Designing a minibinder against a Bacillota (R)-specific enoyl-CoA hydratase

Target hydratase sequence: MIGKRRPLGKSLYDIKIGDTCSRTTRMNDRDLLLYLGLTDDANPLYLQHDYASLTPYKQPIVPSVMLYGMVSSLVSMELPGPGSHIIHHEMVFPRAVYHNSEVDISLEVIAIDESNQCLAMNVLAKDEEGEVVLNGKLYVTPAHKPNTLTAQSLENFF

Starting binder sequence: GPFTRRQWRRLERAIREIARLGEGLVAAILDKLVVDSRDSPSNLDHVLTMAENAYEESARRARAQ

Predicted structure:
């Protein structure tokens, strides 16, 4: 906790079809090691050059779930931002991501569902050569606003 | 070819420096990977690459604080 006021992300009414955000991130080896420690996922395709060299990939690759984790971070920190929750995702991973490479991740709002209080977004990630490494859709509930009495009390502090 | 004495010293140094930066979990995971990779020079070379890349990122994070 950094000790500052932490604003909630956008509510559904602050979000419009066509809203976008993007982030360039490196799939670095420190994070991959932490993923191994967290999940015990020691898949030789992710870690062992002697195995990976026998596959069409030729060298170890990044677990697809780590790439999804970076997508999830972009949703929960930027669009719609803090307090939001991904309730459904559909993803394909057409090409592998190699260790310590950069990916560009972008989101675009494509639908707003007021009755279910959620939104849909396209997600796209590309490697340094511009090739698609992740393509899919997300369904997200944005931050929940406090009720009237609680909200008025909290706002008086800011 | 075989994993050289110079490469072993680099690997040991990277792991030690990660731990010194306060990232003992990362260092411990690397130690485990060294054990698991000890019979394969190509696997050890990859572990060395990961260790040095992880050190660079850990150092970057420490400077940003």
């Amino acid at each position: 906790m950094i000790g500052k006021r932490r604003p909630l992300g956008k509510s559904l009414y602050d979000i419009k079809i066509g809203d976008t955000c993007s982030r360039t991130t490196r799939m670095n080896d420190r994070d991959l090691l932490l993923y191994l420690g967290l999940t015990d996922d020691a898949n030789p395709l992710y870690l062992q050059h002697d195995y990976a060299s026998l596959t069409p990939y030729k060298q170890p690759i990044v677990p697809s779930v780590m790439l999804y984790g970076m997508v999830s971070s972009l949703v929960s920190m930027e669009l719609p931002g803090p307090g939001s929750h991904i309730i459904h995702h559909e993803m394909v991973f057409p090409r592998a991501v190699y260790h310590n490479s950069e990916v560009d991740i972008s989101l675009e709002v494509i639908a707003i569902d007021e009755s279910n209080q959620c939104l849909a977004m396209n997600v796209l990630a590309k490697d340094e050569e511009g090739e698609v490494v992740l393509n899919g859709k997300l369904y997200v509930t944005p931050a929940h606003k406090p009720n009237t009495l609680t909200a008025q009390s909290l706002e008086n502090f800011f | 070819g075989p994993f050289t004495r110079r490469q072993w010293r680099r690997l040991e140094r990277a792991i030690r420096e990660i731990a010194r930066l306060g990232e003992g979990l990362v260092a411990a995971i690397l130690d485990k990977l060294v054990v698991d990779s000890r019979d394969s020079p190509s696997n050890l070379d990859h572990v060395l690459t990961m260790a040095e890349n992880a050190y660079e990122e850990s150092a970057r994070r420490a400077r940003a604080q």

The site centers on a helical stretch of the target bearing L32, L33, L34, L36 and G37, bordered by polar residues including D29, R30, D40, Q48, H49, D50 and H99. The starting binder lays helix 2 against the leucines, while helix 3 and the loops meet much of the polar border. All structures and outcomes here come from computational prediction and assessment of the interface, not from measurement. Each step modifies the parent sequence, meaning the best design so far.

1. R61D is classified as affinity-reducing in the prediction. Binder R61, on helix 3, lies against target R30 despite their shared positive charge. Aspartate removes that repulsion, yet the variant has no reliable placement on the target. The packing of the long arginine may matter more than its charge. The parent sequence stands.

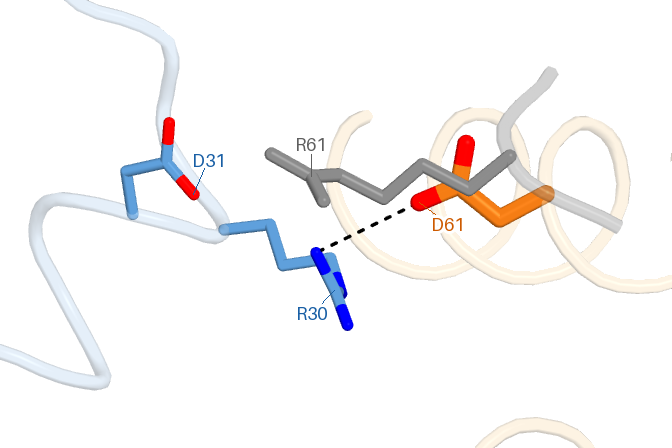
R61D near target R30 and D31, with the old side chain gray, the new one orange and target residues blue. Here and below, any dashes link polar atoms that lie close in one sampled model; the text goes by what most predictions agree on, which may be fewer bonds.

2. Our model suggests that V26I/L33F/M50Y/R61A greatly hinders recognition of the target. In the parent, binder V26 meets target L34, binder L33 meets target L36, and binder M50 meets target D29 and L33. The variant finds no convincing pose and is dropped. Larger side chains may crowd the leucine patch, but no single replacement can be blamed.

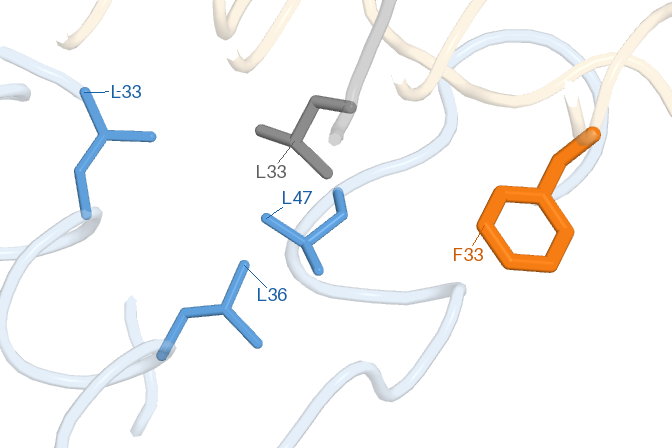
Binder L33F, overlaid on the parent pose, with target L33, L36 and L47.

3. Once N43G/H46Y/M50L/R61E is made, the predicted interaction is severely undermined. Binder N43, on helix 3, hydrogen-bonds to the backbone of target H49 and D50, while binder H46 contacts target P60 and H99. Glycine has no amide side chain to offer, which may contribute, although the variant's placement is too uncertain to tell. The parent is kept.

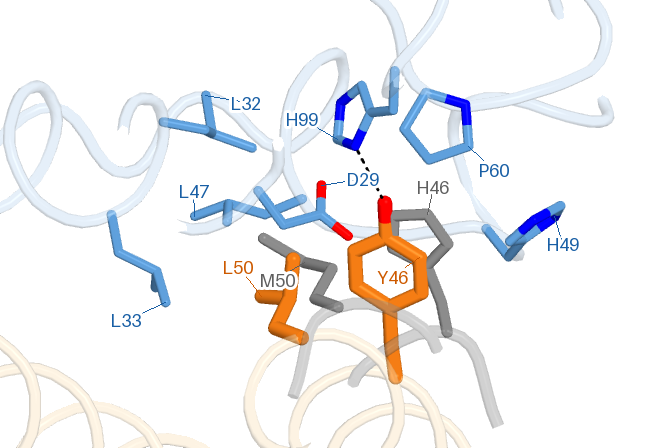
H46Y/M50L with target D29, L32, L33, L47, H49, P60 and H99.

4. Adding I29F to the binder is expected to make binding much weaker. Binder I29, on helix 2, fits against target L33, L36 and G37, whereas the phenylalanine variant has no dependable pose. A rigid aromatic ring probably needs more room than these helices leave between them. I29 stays.

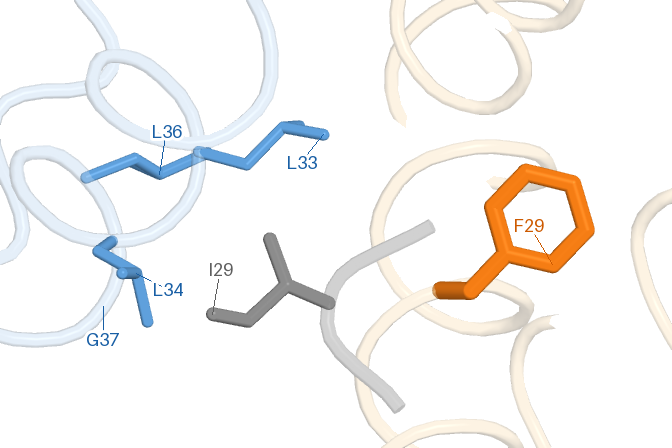
I29F, overlaid on the parent pose, with target L33, L34, L36 and G37.

5. L25F/S42Q/M50R/R61I is predicted to be strongly affinity-reducing. Binder L25 rests on target L34 in the parent, and binder S42 only grazes target H49 and D50. The variant cannot be placed with confidence and is discarded. Arginine at binder position 50 may bring an unwelcome charge against target L33, but its effect is not isolated.

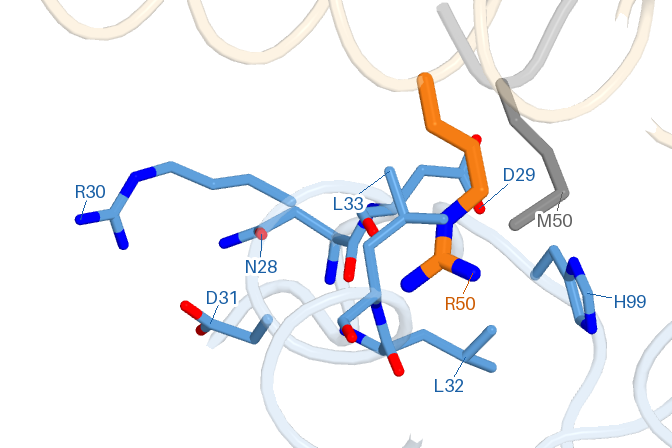
M50R, overlaid on the parent pose, with target residues including D29, L32, L33 and H99.

6. Our model suggests that E23D/L25E/S42G/A54G enhances recognition of the target. In the binder's loop, D23 keeps the salt bridge to target R30 without the packing that E23 supplies. Binder E25 still rests on target L34, and G42 remains marginal to the interface. Binder G54 gives up alanine's packing against target R30. Elsewhere, binder V26 gains target L33, and binder N43 loses a hydrogen bond to target D50 while keeping its bonds to the backbone. These mixed changes do not pinpoint the benefit. All four replacements enter the parent sequence.

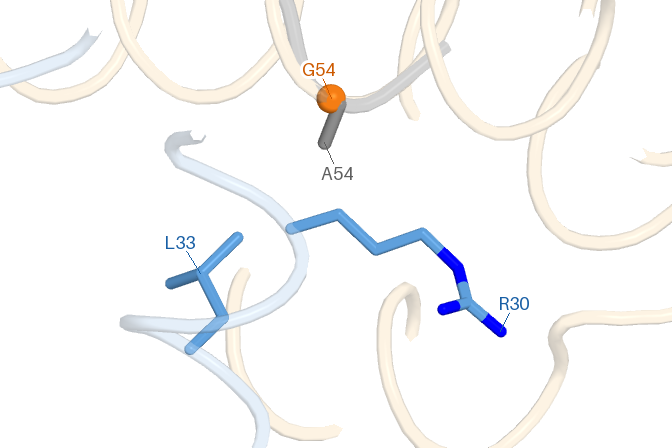
A54G with target R30 and L33.

7. Once E25L/N43Q/H46F/E57Q is made, the modelled interaction is greatly weakened. The parent uses binder N43 at target Q48, H49 and D50, binder H46 at target P60 and H99, and binder E57 at target N28 and R30. No trustworthy pose emerges for the variant, which is set aside. Glutamine may overshoot asparagine's hydrogen-bond geometry, and a phenyl ring lacks histidine's polar nitrogens, but the causes cannot be separated.

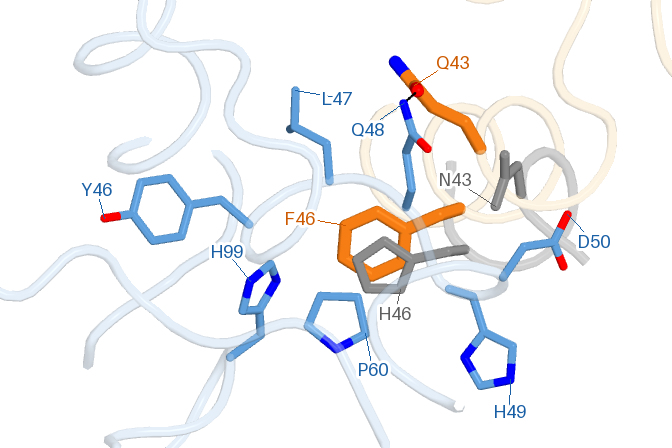
N43Q/H46F with target residues including Q48, H49, D50, P60 and H99.

8. Adding D23E is expected to make binding much weaker. Binder D23 forms a salt bridge with target R30, and lengthening it by one methylene leaves the complex poorly defined. Since glutamate makes that bridge in the starting design, the preference for the shorter acid may depend on the surrounding sequence. D23 is retained.

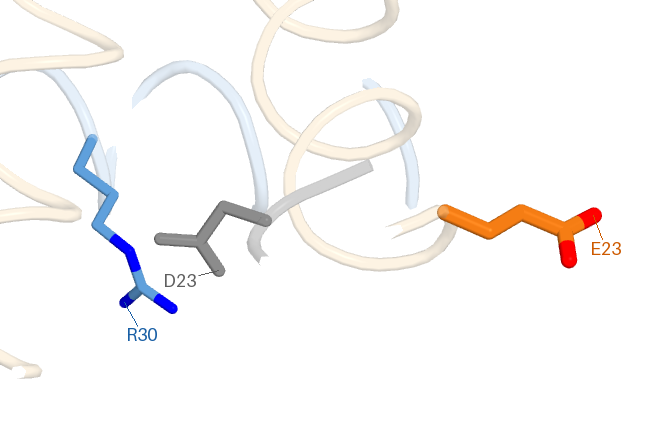
D23E, overlaid on the parent pose, with target R30.

9. The prediction classifies V26M/G42S/E57Q/R61E as strongly affinity-reducing. Binder V26 sits against target L33 and L34, while binder E57 and R61 both touch target R30. The variant has no reliable arrangement to compare. A longer residue at 26 or altered charges around target R30 could be responsible. None of these replacements is kept.

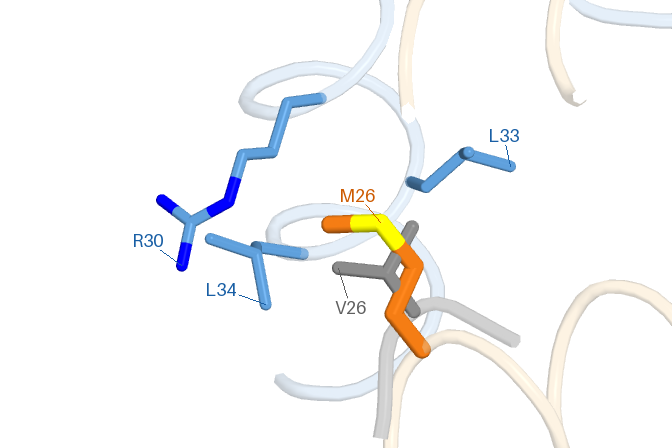
V26M with target R30, L33 and L34.

10. Our model suggests that G54A enhances recognition of the target. Binder G54 scarcely reaches target D29 and R30, whereas alanine's methyl group restores packing against that arginine. Alanine also favors helices more than glycine does, which may steady helix 3. The gain in step 6 therefore probably comes despite A54G. A54 joins the parent sequence.

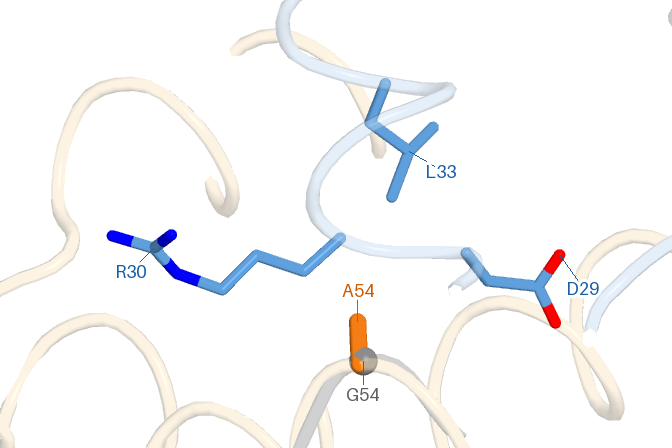
G54A with target D29, R30 and L33.

11. Once I29F/H46R/E57Y/R61D is made, the computed interaction is severely undermined. The parent's contacts with the target's leucine patch, H99 and R30 give way to an uncertain pose. I29F and R61D are each unfavorable alone in the starting design, so this result says little about H46R or E57Y. The parent is unchanged.

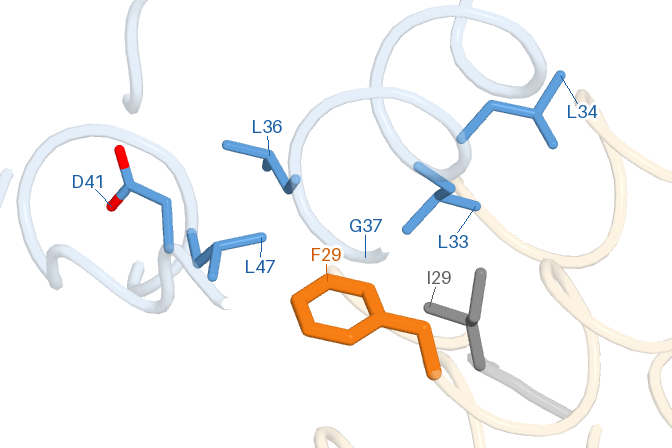
I29F with target L33, L34, L36, G37, D41 and L47.

12. Adding I29L/A54W/E57N/R61D is predicted to make binding far weaker. Binder A54, E57 and R61 all lie against target R30, so this step remodels much of that residue's surroundings, as well as the contact at binder position 29. The variant lacks a credible placement and is dropped. Tryptophan may not fit where a methyl group does, though it is not tested alone.

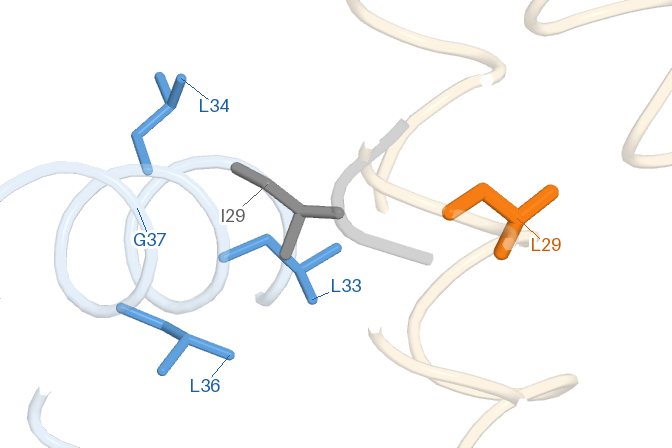
I29L, overlaid on the parent pose, with target L33, L34, L36 and G37.

13. E25G is computed to be affinity-reducing. Binder E25 leans on target L34, while glycine makes no persistent target contact. Glutamate's methylene groups can pack against leucine despite its charged tip, and losing them, perhaps along with some stability in helix 2, plausibly explains the decline. E25 stays.

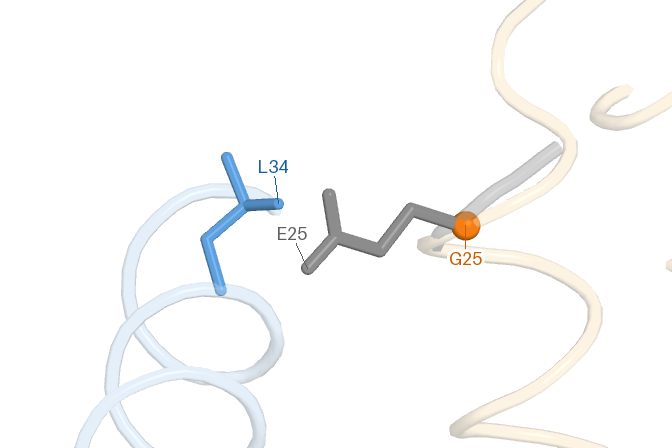
E25G with target L34.

14. Our model suggests that L30Y greatly hinders recognition of the target. Binder L30, on helix 2, makes a leucine-to-leucine contact with target L33, and with tyrosine the binding mode is unresolved. The larger ring and its polar hydroxyl probably suit this nonpolar spot poorly. The parent keeps L30.

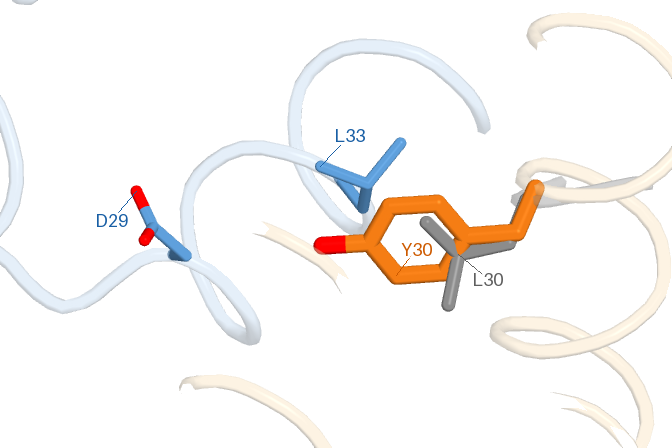
L30Y with target D29 and L33.

15. Once I29A is made, the predicted interaction is strengthened. Binder A29 keeps contact with target L33 but gives up target L36 and G37. Meanwhile, binder V26 gains target R30, binder K32 forms a salt bridge with target D40, and binder L33 shifts from target L36 to L47. Binder H46 loses its hydrogen bond and packing with target H99. The smaller side chain may let helix 2 settle into a better position, consistent with the poor result for phenylalanine here. I29A is carried forward.

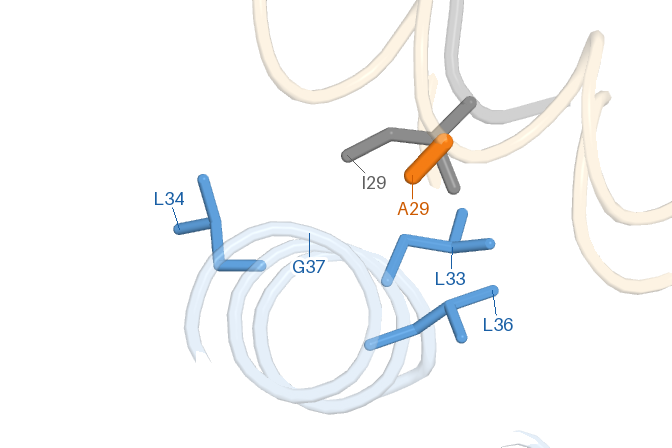
I29A with target L33, L34, L36 and G37.

16. Adding V26Y is expected to make binding much weaker. Binder V26 now nestles among target R30, L33 and L34, whereas the tyrosine variant cannot be reliably positioned. The space probably suits a compact side chain, and V26 is retained.

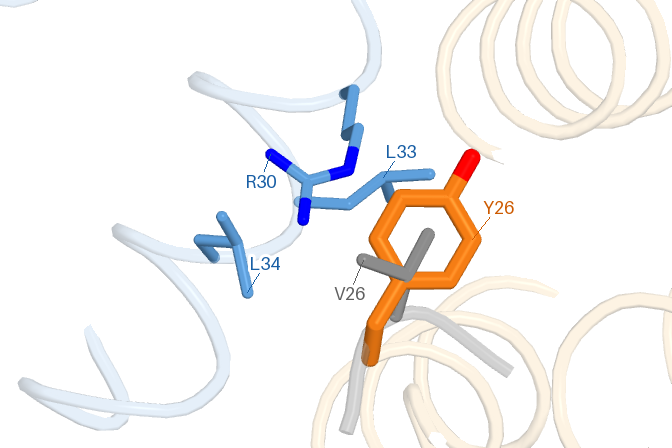
V26Y with target R30, L33 and L34.

The best design comes from step 15 and carries E23D/L25E/I29A/S42G relative to the start. It is predicted to bind far better than the starting binder, with a confidently modelled interface.

Final binder sequence: GPFTRRQWRRLERAIREIARLGDGEVAAALDKLVVDSRDSPGNLDHVLTMAENAYEESARRARAQ

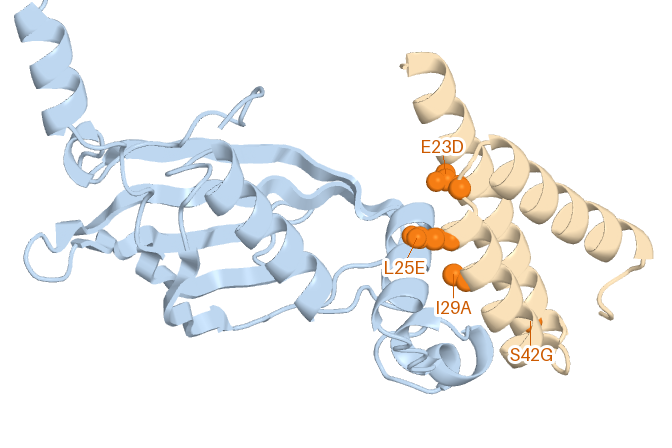
The final complex, with the target pale blue, the binder pale orange and side chains that differ from the start as orange spheres.

Against the target's leucine patch, the predictions favor modestly sized aliphatic residues on the binder: valine at 26, alanine at 29 and leucine at 30. Aromatic replacements at each of these positions are strongly disfavored, and position 25 does better with glutamate than with glycine. Binder L33 and M50 extend the nonpolar surface to target L47, although neither is tested alone.

Around target R30, the predictions favor a short acid at binder position 23 and alanine over glycine at 54, with binder E57 and R61 supplying further packing. Avoid exchanging R61 for aspartate on charge grounds alone. Along the remaining border, the final model uses polar side chains, pairing binder K32 with target D40, binder S37, S40 and N43 with the target's Q48 to D50 stretch, and binder N53 with target D29. Binder H46 rests on target H49 and P60. The individual value of these border contacts is untested, but the favored design keeps them around a compact hydrophobic center.